Designing a minibinder against a BolA-like protein

The binder covered a surface of the BolA-like protein made of an exposed β-strand edge and the helical face beside it. In the starting design, a 78-residue minibinder, the first strand paired with that edge while the second helix lay across the target's helices. All structures and binding effects here were model predictions, and experiments might show otherwise.

Target sequence: MSLKAKLEEALTKALKPTFLELIDQSGGCGPSFVIKIVSKQFTNVKLLERHRMVNSAIAEHMPLIHSVSMKCKTPEEFHTETQNM

Starting binder sequence: DEEEEDDDDRLILHNYGNKLIVKVYPGGDQVAFTVDLDTLEIRAQGSDPELLEEYKEVARELMRELRRQRRRRRRRRR

Structure prediction before any mutation:
């Protein structure tokens, strides 16, 4: 199972996202990913704690990752962004 | 142009082996941490002392966890 698939599985199990986008941007320095994750579990949760939750979910795979970027939104925040109004 | 703060509320990790760089953009402000996995030193950069203090704990947690996971991966070579 690929590293991308392992990360998707770990995030899905831990955070049960309503939307998960994991983009592989690996460019020669090693595995690099951009994560956009939308979960109800982030509701009323401070940004710092959202980052901790994602870090904990993928911690097992961190030694294999060269770069990762994450955005952690609630479904409500995600809808507001996509409406762009 | 792409100056529209596309990285708002983003956390970025760069793993260079012995060094981990953590960048965080809460509310459009940047704080950054350089973590040396050999010396255990954490250097912080940014102008917001409350953000620096809050995220220093996150950087320390990441340091400890990454070191633990690297040790476990070395041992599984059986």
């Amino acid at each position: 199972m690929s590293l991308k698939a392992k990360l998707e599985e770990a995030l899905t199990k831990a955070l049960k996202p309503t939307f998960l986008e994991l983009i592989d941007q690996s460019g020669g320095c090693g595995p690099s990913f951009v994560i956009k994750i939308v979960s109800k579990q982030f509701t009323n949760v401070k940004l710092l704690e959202r980052h901790r939750m994602v870090n904990s979910a993928i911690a097992e795979h961190m030694p294999l990752i060269h770069s990762v970027s994450m955005k952690c939104k609630t479904p409500e925040e995600f809808h507001t962004e996509t409406q762009n109004m | 142009d792409e100056e529209e703060e596309d990285d708002d509320d983003r956390l970025i990790l760069h793993n260079y082996g012995n060094k981990l760089i953590v960048k965080v953009y809460p509310g459009g402000d940047q704080v950054a941490f350089t973590v040396d996995l050999d010396t255990l030193e954490i250097r912080a950069q940014g102008s917001d002392p409350e953000l620096l203090e809050e995220y220093k704990e996150v950087a320390r947690e990441l340091m400890r966890e990454l070191r633990r996971q690297r040790r476990r991966r070395r041992r599984r070579r059986r």

Each trial made one mutation in the current lead, the best design up to that point, and was compared with it.

1. Relative to the starting design, p.Leu13His made the binder a poorer predicted binder. In the first strand, histidine kept leucine's contacts with target Met62 and Val68 and its backbone pairing with Val68, although binder Asp9 lost its salt bridge to target Lys73. A polar ring probably suited these nonpolar neighbours less well. The lead was unchanged.

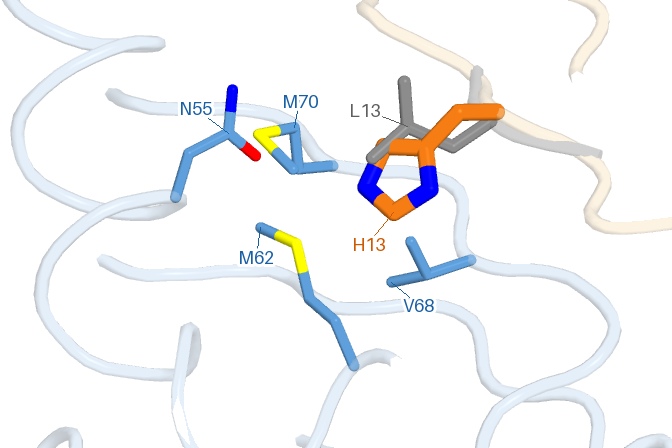
The p.Leu13His site near target Met62 and Val68, with the old side chain gray, the new one orange and target residues blue. Each close-up shows one of several predicted models, with close polar atoms joined by dashes; a bond that most other predictions lack is treated as absent in the text.

2. For p.Leu11Ile, the prediction came out far worse than for the current lead. Both isomers, in the first strand, touched target His51 and Met70 and paired with the Met70 backbone. Elsewhere, binder Asp9 lost its backbone hydrogen bond to target His51, and the second helix lost some contact with target Pro63 and Leu64. Branching next to the backbone may have shifted how the binder sat.

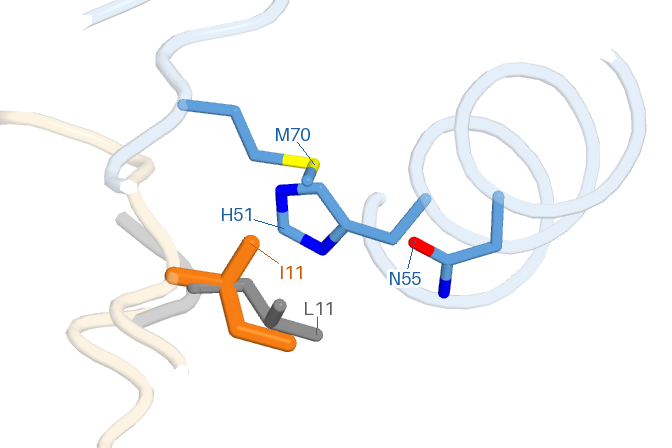
The p.Leu11Ile site with target His51, Asn55 and Met70.

3. With p.Leu11Met applied, predicted binding was enhanced. Methionine kept the same contacts with target His51 and Met70, and the Asp9 salt bridge to target Lys73 disappeared, so the contacts alone did not explain the gain. A flexible, unbranched chain may have fitted more easily between those residues. This variant became the current lead.

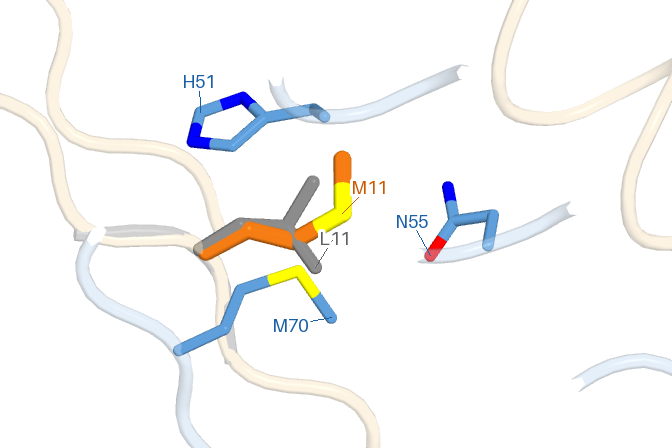
The p.Leu11Met site with target His51, Asn55 and Met70.

4. The p.Glu54Phe variant was predicted to bind far less tightly than the current lead. The new ring on the second helix touched target Leu48, as glutamate had. Binder Asp7 gained a salt bridge to target Lys71, but binder Tyr55 lost its hydrogen bond to the Leu48 backbone and binder Arg73 left target Leu64. The bulky ring may have disturbed the helix's placement.

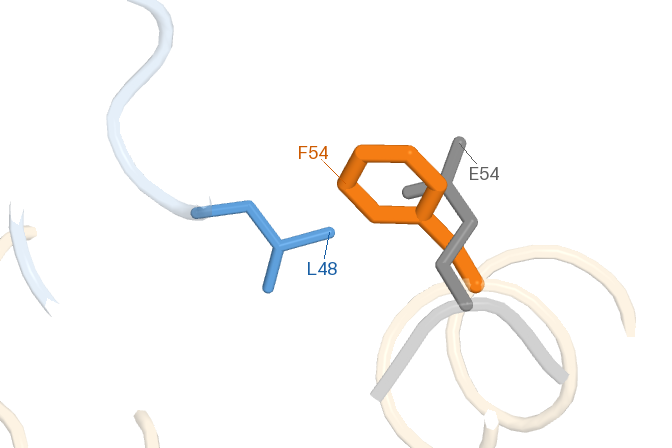
The p.Glu54Phe site beside target Leu48.

5. What p.Leu62His produced was weaker predicted binding. In the second helix, leucine had rested against target Asn55 and Met62; histidine kept both, hydrogen-bonded to Asn55 and reached Ala59. However, binder Glu61 lost its salt bridge to target Arg52, Tyr55 lost its bond to the target Leu48 backbone, and binder Val58 moved from Leu48 to Asn55. The polar substitution apparently cost more than it added.

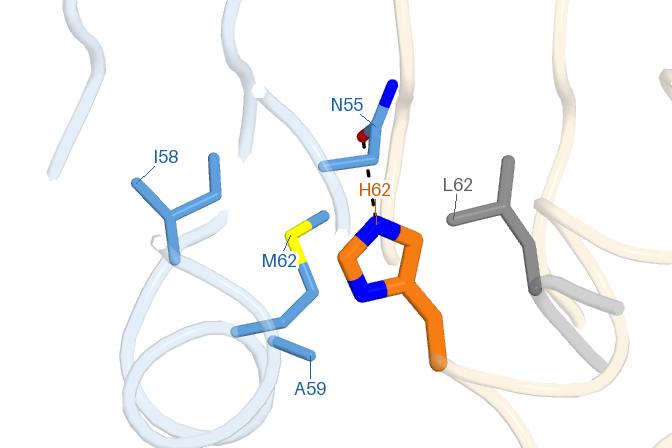
The p.Leu62His site with target Asn55, Ile58, Ala59 and Met62.

6. Against the current lead, p.Met11Phe gave a poorer binder in the model. Phenylalanine retained target His51 and Met70 and also reached Asn55, while binder Arg70 lost contact with target Pro63. Despite its extra reach, a rigid ring seemed to fit less well than methionine.

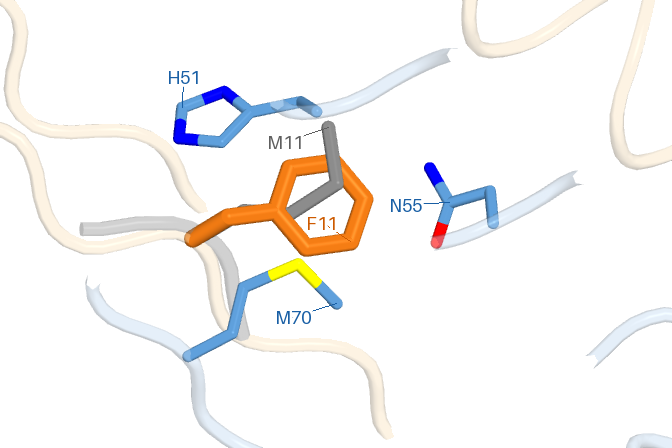
The p.Met11Phe site with target His51, Asn55 and Met70.

7. The computed result for p.Leu13Tyr was worse than for the current lead. Tyrosine preserved leucine's contacts and added hydrogen bonds involving the target Met62 backbone and Ser67, and binder Met11 reached target Asn55. These gains did not explain the decline; as with histidine, a ring may have been the wrong shape for this space.

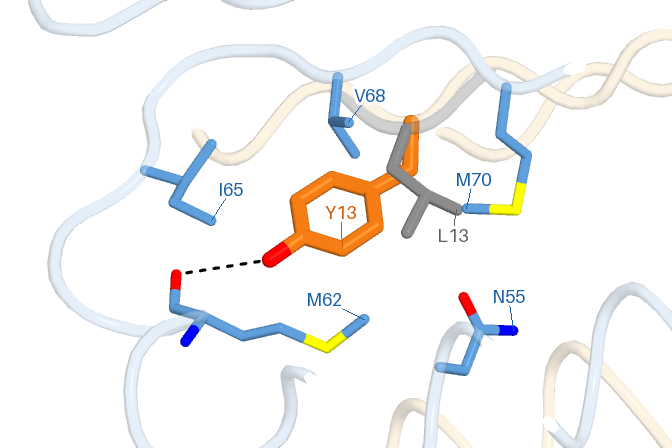
The p.Leu13Tyr site with target Met62, Ile65 and Val68.

8. Once p.Val24Gln was introduced, binding was expected to be reduced. Valine, in the second strand, had only grazed target His51, whereas glutamine hydrogen-bonded to it. The Asp9 salt bridge returned, but Tyr55 lost its bond to the target Leu48 backbone and binder Arg70 left target Pro63. The longer polar chain may have crowded Tyr55, which also used His51.

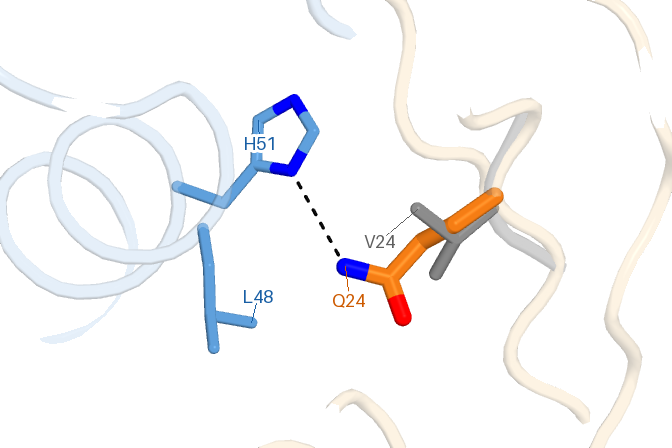
The p.Val24Gln site with target Leu48 and His51.

9. The p.Glu54Leu variant was modelled as binding about as tightly as the current lead, which was retained. Leucine only brushed target Leu48, where glutamate had made firmer contact, and nothing else changed. The charge thus appeared dispensable, pointing to ring bulk as the problem with phenylalanine.

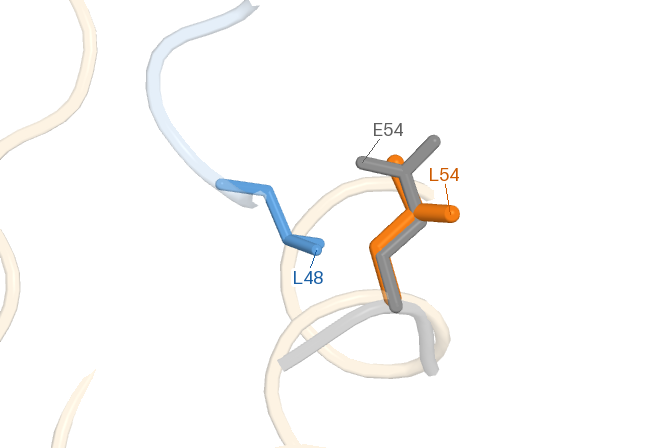
The p.Glu54Leu site beside target Leu48.

10. The mutation p.Leu66Asp weakened predicted binding. Leucine, in the second helix, had covered target Met62 and Pro63, but aspartate hardly reached Pro63 and lost Met62. Binder Arg70 also left Pro63, although Glu61 gained contact with target Arg52. A short, charged side chain was probably poor cover for this nonpolar patch.

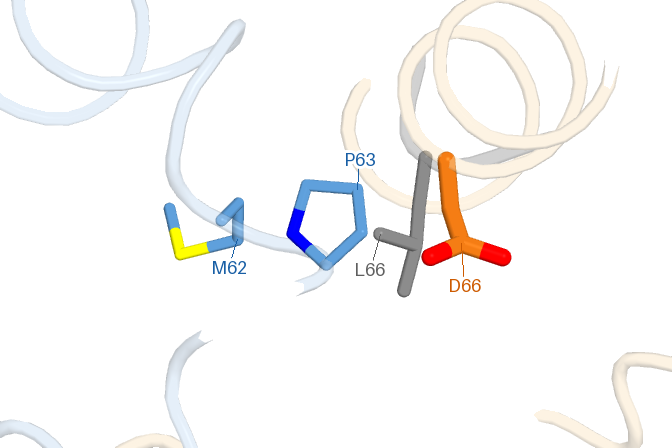
The p.Leu66Asp site with target Met62 and Pro63.

11. Compared with the current lead, p.Met11His made a far poorer predicted binder. Contacts with target His51 and Met70 persisted, the Asp9 salt bridge returned, and binder Leu66 reached target Ala59. However, binder Tyr16 left target His66, and binder Gln69 and Arg73 left target Pro63. Histidine may have added the cost of burying polar atoms to the rigidity it shared with phenylalanine.

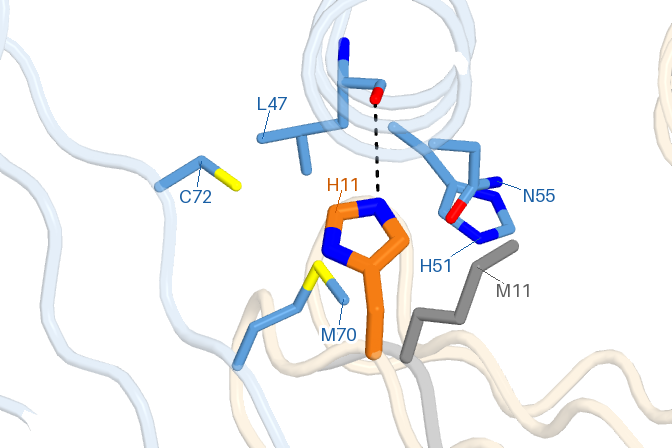
The p.Met11His site with target Leu47, His51, Asn55 and Met70.

12. For p.Leu13Met, the prediction was worse than for the current lead. Methionine held target Met62 and Val68 and extended to Asn55. Binder Ile12 lost target Ser69, Gln69 lost target Ala59, and binder Asp6 came near the like-charged target Glu81. Since even this nonpolar replacement fell short, leucine's compact shape probably mattered at position 13.

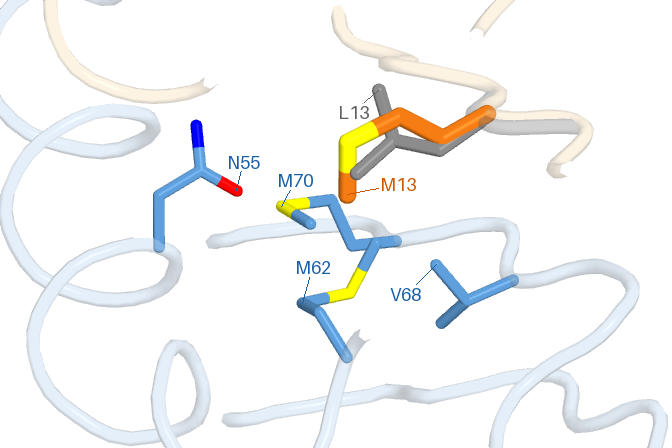
The p.Leu13Met site with target Asn55, Met62 and Val68.

13. With p.Leu66Met in place, predicted binding was maintained, and the lead stayed as it was. Methionine covered target Met62 and Pro63 as leucine had, and Asp7 gained a salt bridge to target Lys71. Taken with the aspartate result, this suggested that nonpolar cover mattered more here than exact shape.

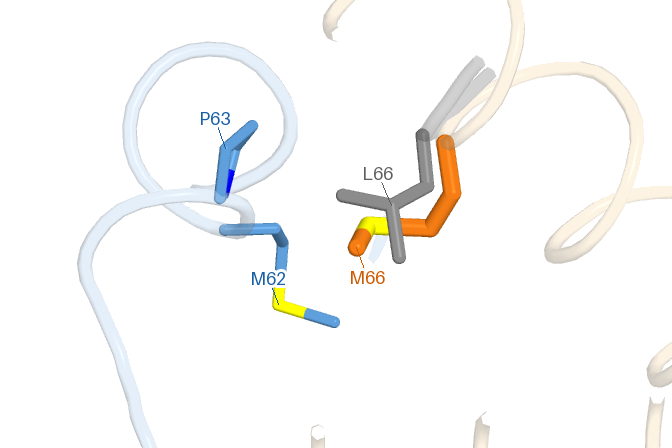
The p.Leu66Met site with target Met62 and Pro63.

14. The p.Leu62Glu variant was expected to bind much less tightly than the current lead. Glutamate lost target Met62 and only skimmed Asn55. The Glu61 salt bridge to target Arg52 broke, and Arg73 left target Pro63. A charge seemed even less welcome than histidine where leucine had supplied a nonpolar surface.

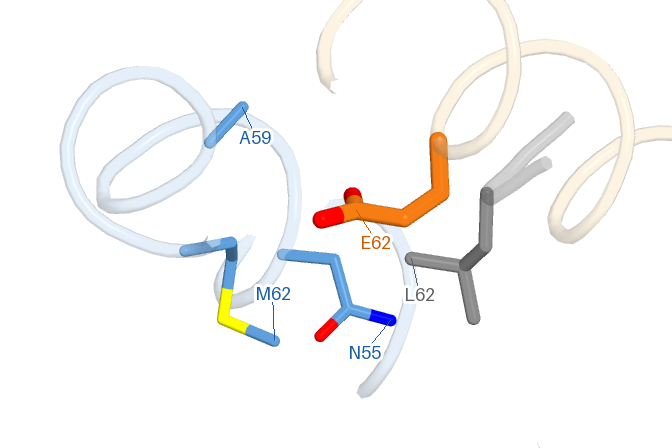
The p.Leu62Glu site with target Asn55, Ala59 and Met62.

15. What p.Tyr55Ala yielded in the model was weaker binding. Tyrosine had lain against target Leu48 and His51 and hydrogen-bonded to the Leu48 backbone; alanine scarcely reached Leu48. Binder Met11, Val24 and Pro26 found new contacts, but the first strand lost interactions with target Ser67, Ser69 and Lys71. The tyrosine probably helped seat both helix and strand.

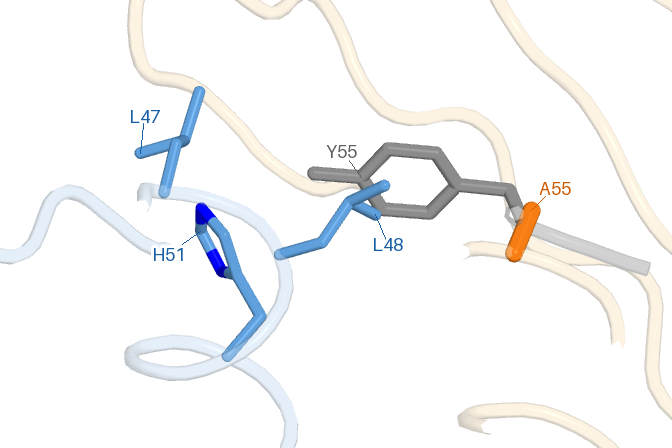
The p.Tyr55Ala site with target Leu47, Leu48 and His51.

16. Relative to the current lead, p.Val58Leu made the design a better predicted binder. Valine, in the second helix, had touched target Leu48; leucine kept that contact and reached Arg52, with no losses elsewhere. Its extra length plausibly filled space beside the nonpolar stem of the arginine. This mutation was carried forward with p.Leu11Met.

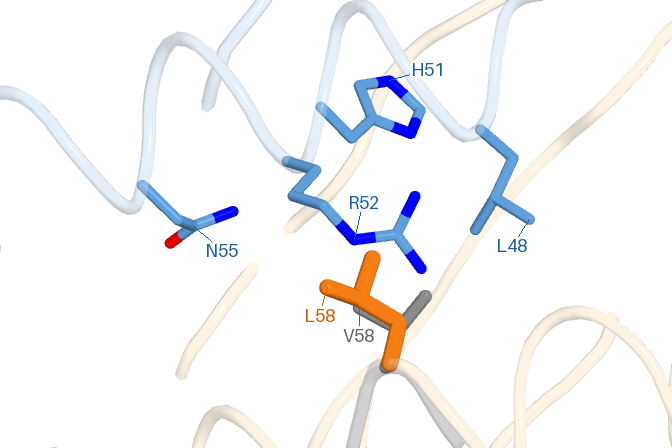
The p.Val58Leu site with target Leu48, His51, Arg52 and Asn55.

17. For p.Asp8Glu, computed binding was about equal to that of the current lead, which was kept. Aspartate, in the first helix, had no stable target contact, and glutamate merely grazed target Lys71. Binder Arg10 gained a hydrogen bond to target Ser69, while Tyr55 lost its packing against target His51. The position seemed too peripheral for extra length to matter.

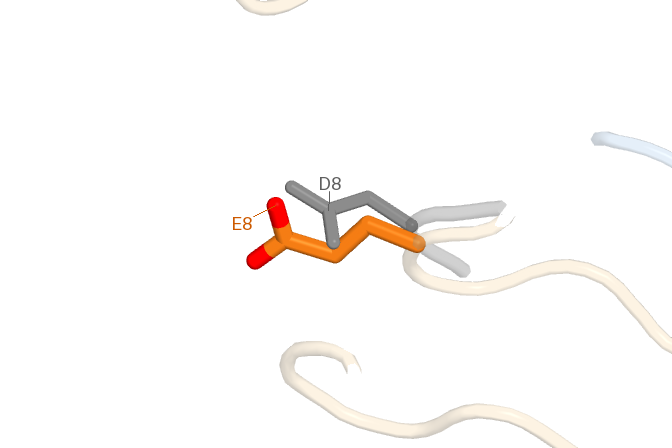
The p.Asp8Glu site, with no target residue near enough to be drawn.

18. With p.Pro26Lys applied, predicted binding was enhanced. Proline, in the second strand, had been at the limit of contact with target Leu47, whereas lysine settled against it, and binder Glu54 firmed up its contact with target Leu48. With no new salt bridge, the gain probably came from lysine's hydrocarbon stem or from freeing the backbone of proline. This variant became the lead.

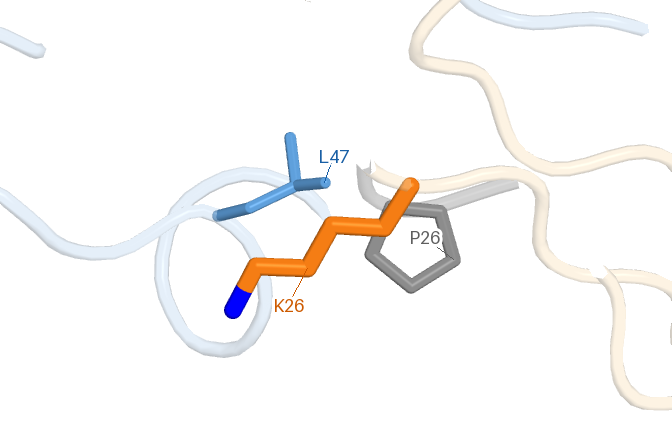
The p.Pro26Lys site beside target Leu47.

The best design overall combined p.Leu11Met, p.Val58Leu and p.Pro26Lys. Its predicted binding was far better than that of the starting design, and its interface was modelled with confidence.

Final binder sequence: DEEEEDDDDRMILHNYGNKLIVKVYKGGDQVAFTVDLDTLEIRAQGSDPELLEEYKELARELMRELRRQRRRRRRRRR

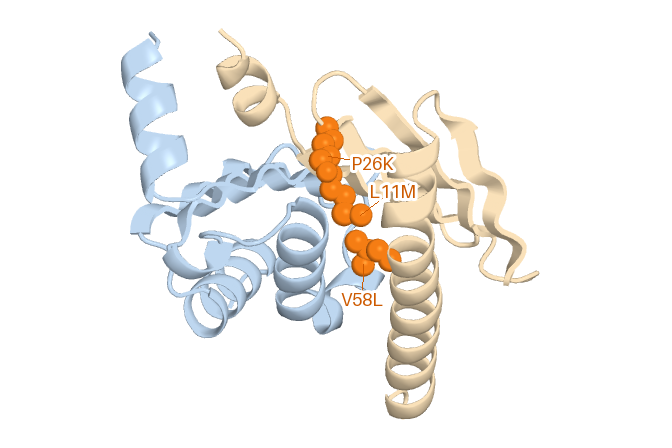
The final complex, with the target pale blue, the binder pale orange and the side chains that differ from the start as orange spheres.

The predictions favored a binder that paired with the target's strand edge at His66, Val68 and Met70 and covered the adjacent helices with well-fitted nonpolar side chains. On the binder's first strand, they preferred flexible methionine at position 11, against target His51 and Met70, and leucine at 13, against Met62 and Val68. On its second helix, they favored Tyr55 at target Leu48 and His51, Leu58 spanning Leu48 and Arg52, Leu62 at Asn55, and leucine or methionine at 66 over Met62 and Pro63. Lysine at binder position 26 suited target Leu47, while positions 8 and 54 allowed some variation.

They disfavored rings at binder positions 11, 13 and 54, isoleucine at 11, glutamine at 24, histidine or glutamate at 62, aspartate at 66, and trimming Tyr55 to alanine. New hydrogen bonds and peripheral salt bridges were unreliable guides to predicted binding, and were not worth gaining at the expense of the central nonpolar fit.